# Substitutions in an antibody Fv against a Saprospiraceae T9SS sorting domain protein

The starting design is an antibody Fv whose heavy (HC) and light (LC) chain loops lie across the strands of a T9SS type A sorting domain-containing protein from a Saprospiraceae bacterium. All structures and outcomes here are model predictions, not experimental measurements.

Target, possibly one domain of the protein: MISFNSHQNFIKIEIFPNPAKENFVINVLDYNAEKMHLELFNLTGKRILIQRLFEGSNGIELGSVSSGVFVVKIFEQGRLVKSEKLIRL

Starting design: VH: EVQLQQSGPELVKPGASVKISCKASGYNFTVNYINWVKQSHGKSLEWIGDIPIFNDKPSYNQKFKARATLTVDKSSSTAYMELRSLTSEDSAVYYCVKNQIYGILLGGTPVWGTGTTVTVSS VL: DIVMTQSPASLAVSLGQRATISCRASKSVYEYGYNFLHWYQQKPGQPPKLLIYLASNLQSGVPVRFSGSGSGTDFTLNIHPVEEEDVATYYCQHHGFDHSTFGSGTKLEIK

The predicted pose of the binder on its target:
Amino acid sequence: MISFNSHQNFIKIEIFPNPAKENFVINVLDYNAEKMHLELFNLTGKRILIQRLFEGSNGIELGSVSSGVFVVKIFEQGRLVKSEKLIRL
Amino acid sequence: EVQLQQSGPELVKPGASVKISCKASGYNFTVNYINWVKQSHGKSLEWIGDIPIFNDKPSYNQKFKARATLTVDKSSSTAYMELRSLTSEDSAVYYCVKNQIYGILLGGTPVWGTGTTVTVSS
Amino acid sequence: DIVMTQSPASLAVSLGQRATISCRASKSVYEYGYNFLHWYQQKPGQPPKLLIYLASNLQSGVPVRFSGSGSGTDFTLNIHPVEEEDVATYYCQHHGFDHSTFGSGTKLEIK
Repeated sequence: MISFNSHQNFIKIEIFPNPAKENFVINVLDYNAEKMHLELFNLTGKRILIQRLFEGSNGIELGSVSSGVFVVKIFEQGRLVKSEKLIRL
Repeated sequence: EVQLQQSGPELVKPGASVKISCKASGYNFTVNYINWVKQSHGKSLEWIGDIPIFNDKPSYNQKFKARATLTVDKSSSTAYMELRSLTSEDSAVYYCVKNQIYGILLGGTPVWGTGTTVTVSS
Repeated sequence: DIVMTQSPASLAVSLGQRATISCRASKSVYEYGYNFLHWYQQKPGQPPKLLIYLASNLQSGVPVRFSGSGSGTDFTLNIHPVEEEDVATYYCQHHGFDHSTFGSGTKLEIK
């Protein structure tokens, strides 16, 4: 298979565990992590966390975040590339 | 309570090296960042670099990149900053800092270490 | 690298009046929908204390008489009304994803 897209269309992002307890991991499996970041939102749409993401494993601490449902949004160079629900136990 | 306890003051000669420790407690060290900041006597603040503990791949201010090394020991929850080839301009207070803005919860409070005074004396 | 130019270097203000401190970046710090510009207060013998993050957001526990404004390259910290406990040095900081730079500081005094 031949691809015309060098990196953005092949960025594989894994988010686990979900549900999460005190932390979770975002795995970025492509070579563009230097320009990526995460934003975590509660269900009212309030942003509660911003974190830079690197290629490979990225630990995300939720210790002071209360239990509930959140939205994880992942951006590359300011463009939204993934949005997922996260359940915090 | 989150605490960053730094090693004590250092008096060193020009050309020597210093290695400063920063022992963290009260939070999950391995999923966080540690930043290092230099403050010349009562004056400017300079960022030296950061180290994301979870991937152990430091980033450096170019001014310090040739002379500084950031490392961590996860088992002891301790971060280290080594600065080599010291001159009198390196005399300063050095801080480790947990949770800068883009690696912390919004509205969270960054925690600064106790500070380590380095005096380079000929 | 981005240079942060802070003015004035020192400022004397009467109690109850307004203190205005400026910070100018050599190029825009607006990135990914945010202004990566922060304000710190430092009293002698203490580490810096965060006041304002991402240009205009008040840090928890900081009195509302502190406020931040601006976007792109030009930013302002306002203190109104000024109180005796506000005697300190104030720093702006740009902290992007791969570099951080501080302003040279503004010393606030009560006249």

Numbering is sequential along each chain, and residues without an HC or LC label belong to the target. HC Val31 rests on Gly59, and HC Asn32 hydrogen-bonds to Glu61. HC Tyr33 and HC Pro52 meet Phe54, while HC Phe54 lies against Ser57. The third HC loop covers Ile48, Leu49 and Arg52, and LC aromatics reach His37, Arg47 and Arg52. Each trial is compared with the best design so far, called the working design.

## Trial 1: HC Met54, Thr101 and Ile108

Changing HC phenylalanine 54 to methionine, isoleucine 101 to threonine and glycine 108 to isoleucine gives a design that ranks better. HC Met54 keeps the ring's contact with Ser57 and adds Val25 and Gly59, plausibly because a flexible chain follows the strands more closely. HC Thr101 loses a faint contact with Ile50, and HC Ile108 grazes Glu61. Their individual effects are unresolved, and all three carry forward.

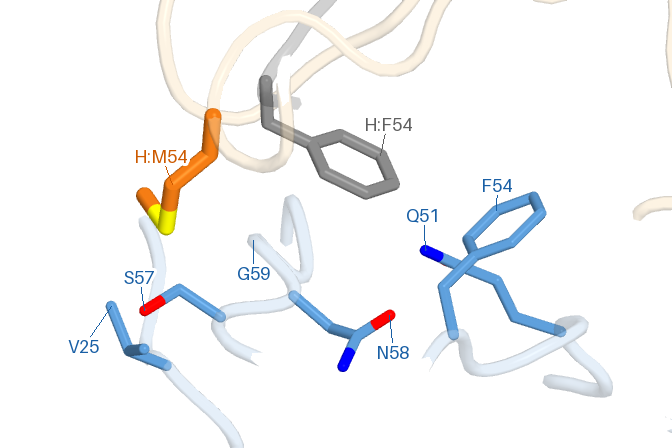
HC phenylalanine 54 to methionine near Val25, Ser57 and Gly59, with the old side chain gray, the new one orange and target residues blue. Only one of the repeated predictions is pictured each time, with dashes for its possible hydrogen bonds; some don't hold up in repeat predictions, and the text doesn't count them.

## Trial 2: HC Thr28, Tyr50 and Arg102

With HC asparagine 28 to threonine, aspartate 50 to tyrosine and tyrosine 102 to arginine, the ranking is essentially unchanged. HC Thr28 gains a hydrogen bond to Asn23, but HC Tyr50 forfeits the salt bridge to Arg52. HC Arg102 trades packing on Gln51 for Phe54 and bonds backbone to backbone with Arg52, bringing like charges together. Gains and losses may cancel, and none of these substitutions is kept.

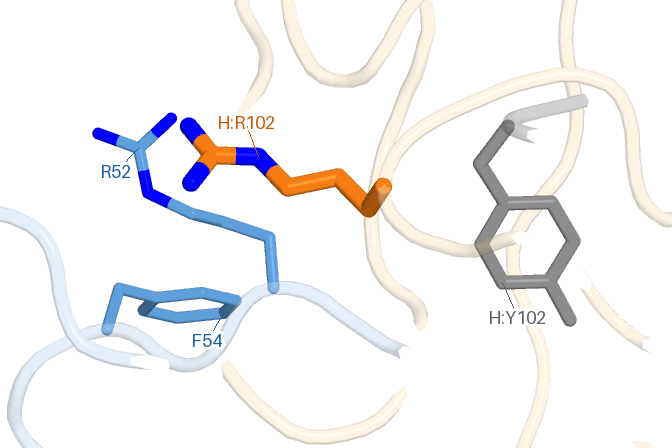
HC tyrosine 102 to arginine near Arg52 and Phe54, with the old binder overlaid on the new pose.

## Trial 3: HC Trp33

Substituting HC tyrosine 33 to tryptophan is predicted to tighten binding. In the working design the tyrosine has no stable contact, whereas tryptophan packs against Phe54. The larger ring probably bridges the gap to this aromatic loop residue. HC Trp33 joins the working design.

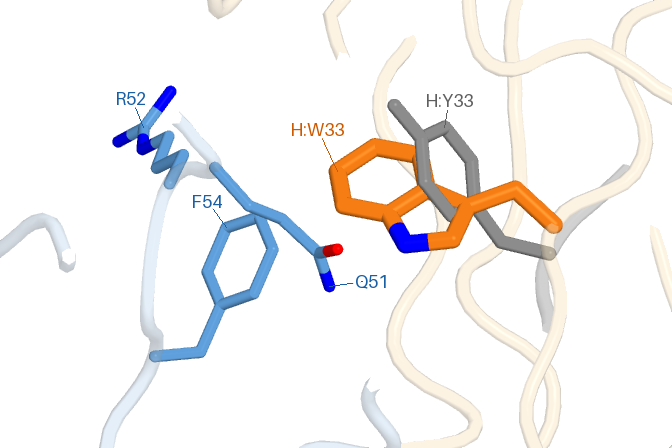
HC tyrosine 33 to tryptophan near Gln51, Arg52 and Phe54.

## Trial 4: HC Lys54

The HC methionine 54 to lysine variant scores far below the working design. Lysine still reaches Val25 and Ser57 but loses Asn58 and Gly59, and neighbouring HC Asn55 leaves Phe54. The patch is uncharged, so the likely cost is shielding a charge from water with no partner to compensate. Methionine stays.

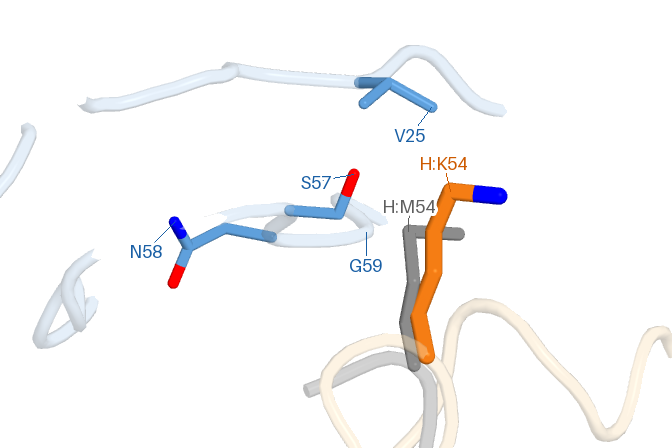
HC methionine 54 to lysine near Val25, Ser57, Asn58 and Gly59.

## Trial 5: HC Lys27 and Val106, LC Tyr33

Combining HC tyrosine 27 to lysine, HC leucine 106 to valine and LC glycine 33 to tyrosine ranks far worse. The shorter HC Val106 retains Ile48 but loses Val65 and a backbone hydrogen bond with Ser64. LC Tyr33 only brushes Gly78, and LC Phe97 leaves His37. A new salt bridge from HC Lys27 to Glu22 does not rescue the set, which is dropped without a single cause being identifiable.

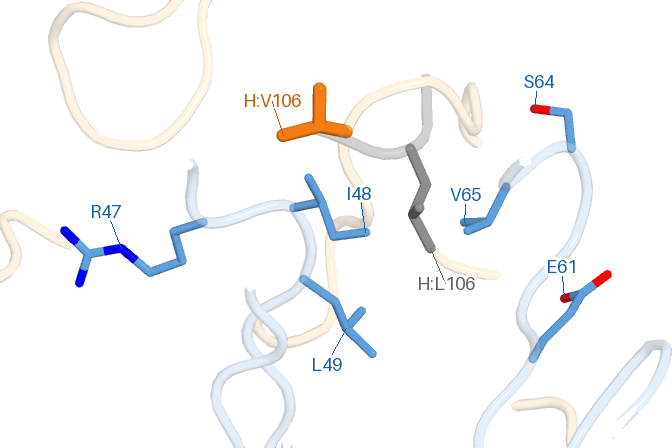
HC leucine 106 to valine near Ile48, Ser64 and Val65.

## Trial 6: HC Ser103

Replacing HC glycine 103 with serine leaves the ranking about level. Both residues only skim Leu49 and Ile50, and LC Tyr34 slips off Ile50. A small side chain appears to fit without contributing, so glycine remains.

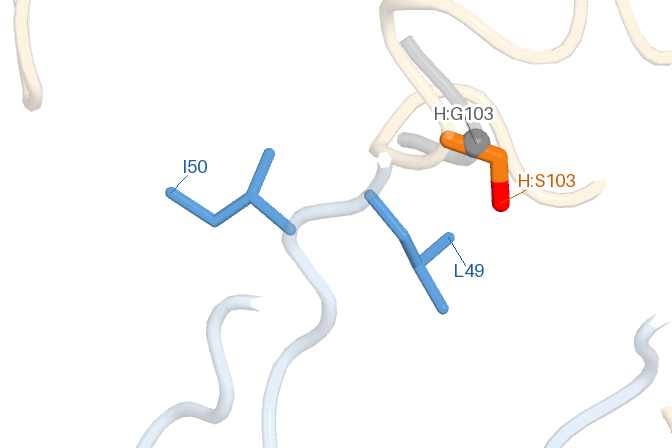
HC glycine 103 to serine near Leu49 and Ile50.

## Trial 7: HC Arg27, Leu28 and Ile103

A design with HC tyrosine 27 to arginine, asparagine 28 to leucine and glycine 103 to isoleucine is predicted to bind more weakly. HC Arg27 and HC Leu28 lose light contacts with Glu61 and Asn23, respectively. However, HC Ile103 packs on Leu49, and HC Thr101 gains a hydrogen bond to Gln51. The contacts do not explain the decline, and the set is discarded.

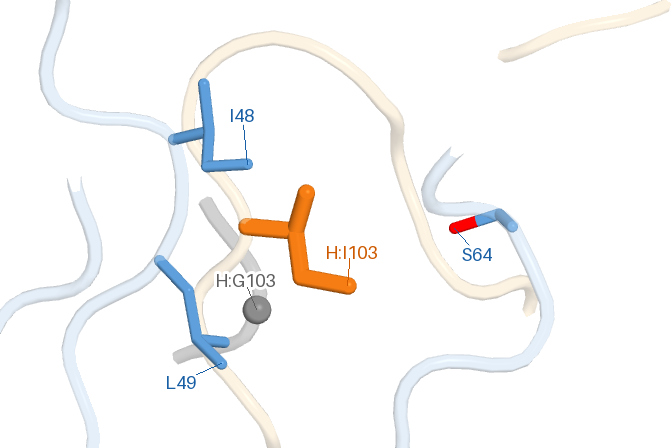
HC glycine 103 to isoleucine near Ile48, Leu49 and Ser64.

## Trial 8: HC Phe31

Changing HC valine 31 to phenylalanine makes little difference to the ranking. The ring keeps Asn23 and Gly59 and extends to Phe24 and Val25. Salt bridges from HC Lys98 to Glu61 and from LC Asp98 to Arg52 disappear, perhaps offsetting the added packing. The working design is unchanged.

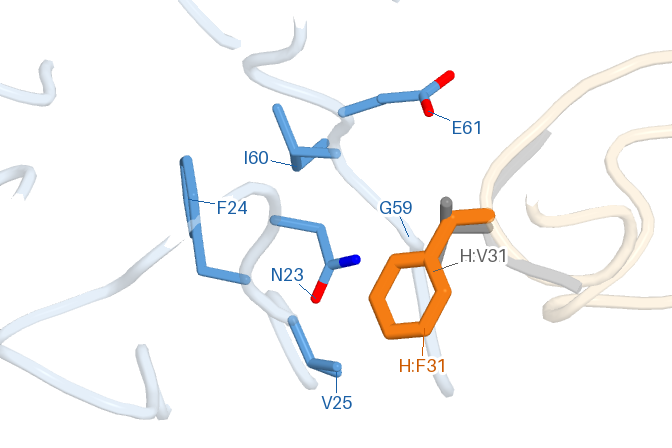
HC valine 31 to phenylalanine near Asn23, Phe24, Val25 and Gly59.

## Trial 9: HC Phe31 and Pro55

Pairing HC valine 31 to phenylalanine with asparagine 55 to proline scores above the working design. HC Phe31 adds Val25 and Ile60 to the valine's contacts. HC Pro55 gives up a hydrogen bond to the Glu55 backbone but extends its packing from Phe54 to Ser57 and Asn58. HC Lys57 takes over that bond and touches Phe54, while HC Met54 bonds backbone to backbone with Gly59.

Proline may hold the loop in a shape that suits this surface. Since HC Phe31 alone is neutral, the gain points to the proline or the combination. Both carry forward.

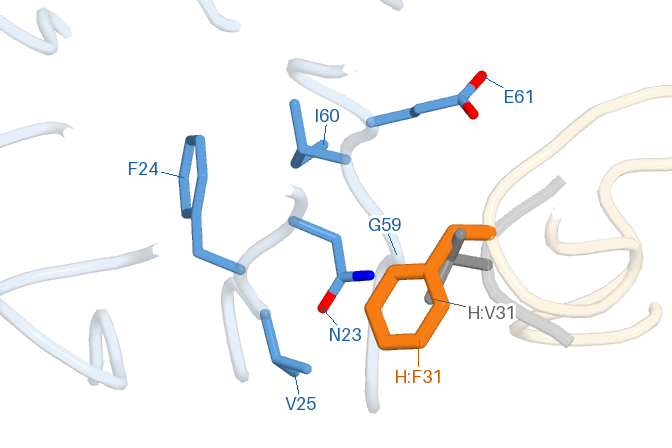
HC valine 31 to phenylalanine near Asn23, Val25, Gly59 and Ile60.

## Trial 10: HC Tyr55

The HC proline 55 to tyrosine variant ranks worse. Tyrosine keeps Phe54 but loses Ser57 and Asn58. The HC Met54 backbone bond to Gly59 also goes, as do the HC Lys57 contacts with Phe54 and Glu55. These losses along the loop suggest that proline organizes its neighbours, and it is retained.

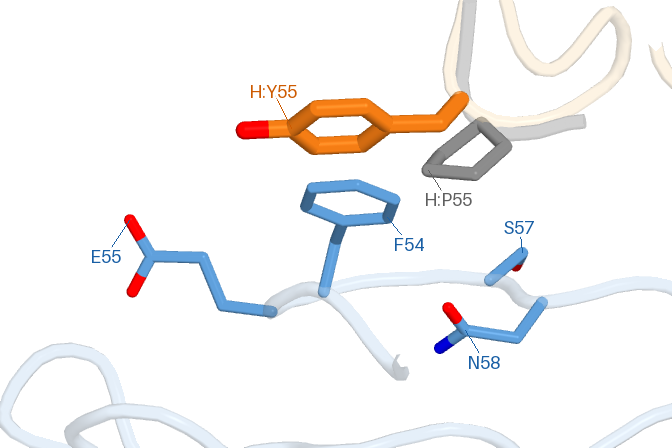
HC proline 55 to tyrosine near Phe54, Glu55, Ser57 and Asn58.

## Trial 11: HC Ser52 and Ser103

Together, HC proline 52 to serine and glycine 103 to serine score about even with the working design. HC Ser52 preserves the packing on Phe54. HC Ser103 lacks the backbone bond that glycine now makes with Ile50, and the backbone contacts with Gly59 and Glu55 also lapse. The contacts do not show why this costs so little. Neither serine is kept.

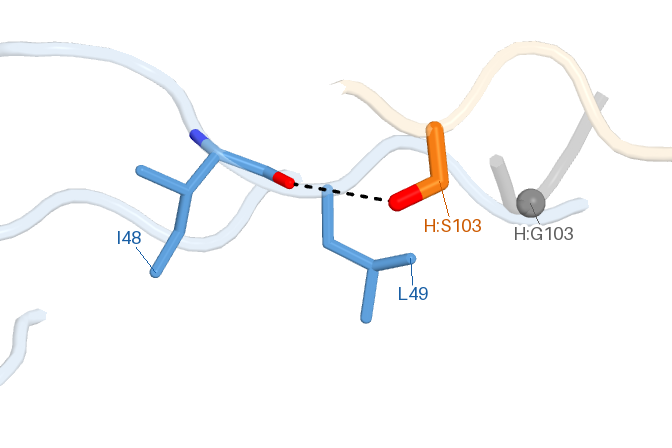
HC glycine 103 to serine near Ile48 and Leu49, with the old binder overlaid on the new pose.

## Trial 12: HC Arg32, LC Gln34

Predicted binding weakens with HC asparagine 32 to arginine and LC tyrosine 34 to glutamine. HC Arg32 turns the hydrogen bond with Glu61 into a salt bridge. LC Gln34, however, barely reaches Arg47 and leaves Ile50, both of which the tyrosine covers. Losing the ring may outweigh the charge pair, although neither substitution is tested alone. Both are dropped.

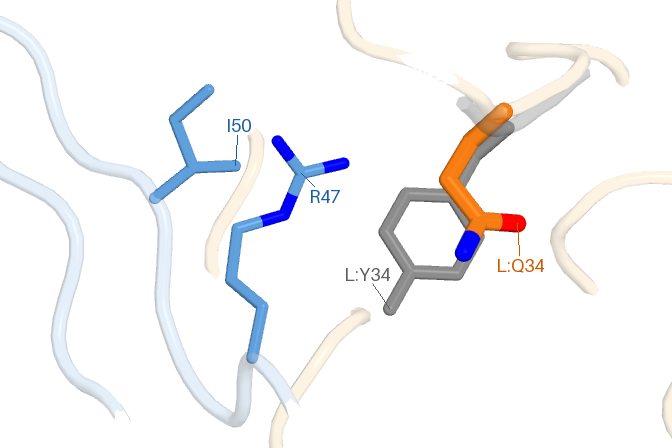
LC tyrosine 34 to glutamine near Arg47 and Ile50.

## Trial 13: HC Leu32, LC Asn32 and Ile97

The combination of HC asparagine 32 to leucine, LC tyrosine 32 to asparagine and LC phenylalanine 97 to isoleucine scores far below the working design. The leucine side chain cannot hydrogen-bond to Glu61. Both LC positions lose their packing on His37 and Ile50, along with backbone bonds to Arg47 and Arg52, respectively. Removing a polar anchor and both rings plausibly explains the large fall, and the set is rejected.

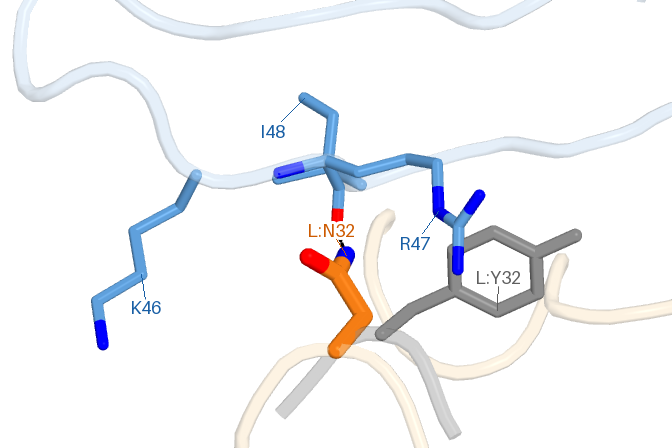
LC tyrosine 32 to asparagine near Lys46, Arg47 and Ile48, with the old binder overlaid on the new pose.

## Trial 14: HC His57 and Ser103

With HC lysine 57 to histidine and glycine 103 to serine, the ranking holds steady. HC His57 stays on Phe54 without bonding to Glu55, and HC Ser103 again lacks the Ile50 bond. LC Tyr34 leaves Arg47 and Ile50, but HC Ile104 and HC Leu105 pick up Arg47 and Val65, possibly compensating. The working design stands.

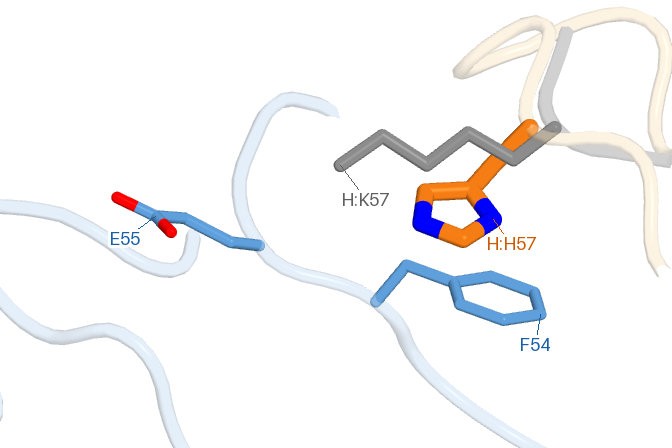
HC lysine 57 to histidine near Phe54 and Glu55.

## Trial 15: HC Tyr55, LC Gln98

A variant carrying HC proline 55 to tyrosine and LC aspartate 98 to glutamine ranks worse. The HC loop loses the same contacts as in trial 10. LC Gln98 grazes Arg52, as aspartate does, and also Lys35. The tyrosine is the likelier cause, being unfavorable on its own, and neither substitution is kept.

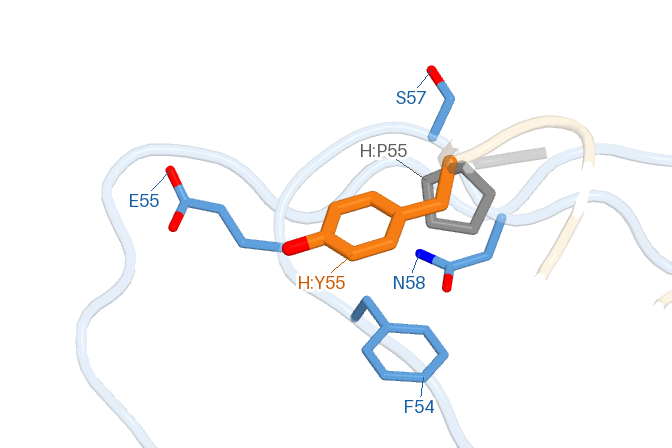
HC proline 55 to tyrosine near Phe54, Glu55, Ser57 and Asn58.

## Trial 16: HC Ser102, LC Phe32 and His34

Changing HC tyrosine 102 to serine, LC tyrosine 32 to phenylalanine and LC tyrosine 34 to histidine gives a comparable ranking. HC Ser102 loses the hydrogen bond to Arg52. LC Phe32 keeps His37 but exchanges Arg47 and Ile50 for Lys35, Gln77 and Gly78. LC His34 still covers Arg47 and Ile50 and adds a hydrogen bond to Arg47. Keeping rings at both LC positions may explain the tolerance. The set is not adopted.

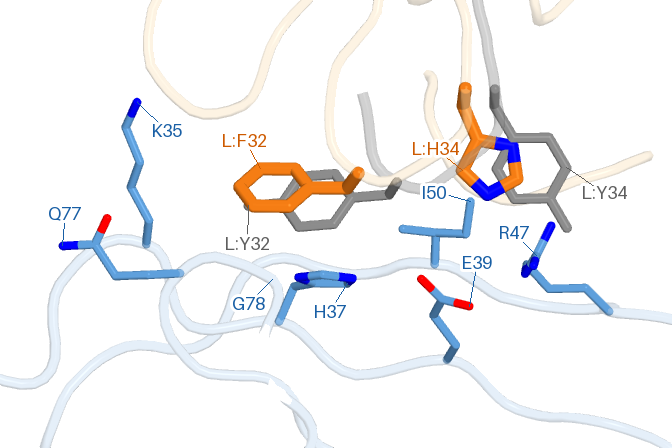
LC tyrosine 32 to phenylalanine and tyrosine 34 to histidine near His37, Arg47 and Ile50, with the old binder overlaid on the new pose.

## The final design

The best design comes from trial 9 and carries HC Phe31, Trp33, Met54, Pro55, Thr101 and Ile108. It ranks far better than the starting design, and its interface is predicted with confidence.

Final design: VH: EVQLQQSGPELVKPGASVKISCKASGYNFTFNWINWVKQSHGKSLEWIGDIPIMPDKPSYNQKFKARATLTVDKSSSTAYMELRSLTSEDSAVYYCVKNQTYGILLGITPVWGTGTTVTVSS VL: DIVMTQSPASLAVSLGQRATISCRASKSVYEYGYNFLHWYQQKPGQPPKLLIYLASNLQSGVPVRFSGSGSGTDFTLNIHPVEEEDVATYYCQHHGFDHSTFGSGTKLEIK

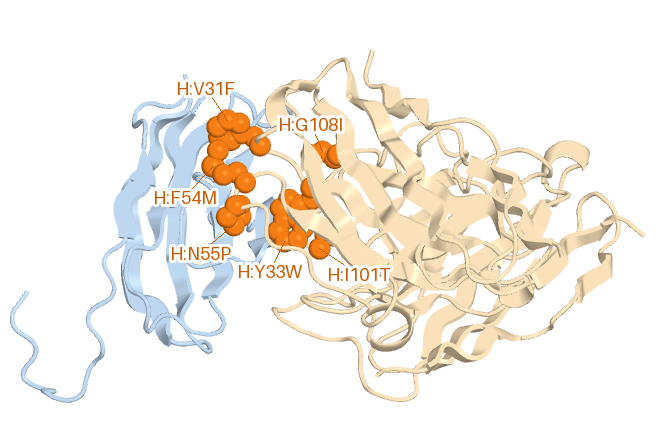
The final complex, with the target pale blue, the binder pale orange and side chains that differ from the start as orange spheres.

## What the target wants

The predictions favor close, largely nonpolar packing around Phe54 and across Val25 and Ser57 to Gly59. HC Trp33 supplies a large ring, HC Met54 a flexible uncharged chain and HC Pro55 a compact, rigid one. Lysine at HC 54 and tyrosine at HC 55 are the clearest substitutions to avoid. HC Phe31 extends this surface but brings no gain alone.

Evidence elsewhere comes mostly from combined substitutions. It favors aromatic rings at LC 32, 34 and 97 over His37, Arg47, Ile50 and Arg52, a hydrogen-bonding side chain at HC 32 facing Glu61, and leucines at HC 105 and 106 near Ile48. HC 103 accepts glycine or serine, while HC 52, 57 and 102 appear tolerant. A new salt bridge or extra contact does not by itself ensure tighter predicted binding, particularly when existing packing is lost.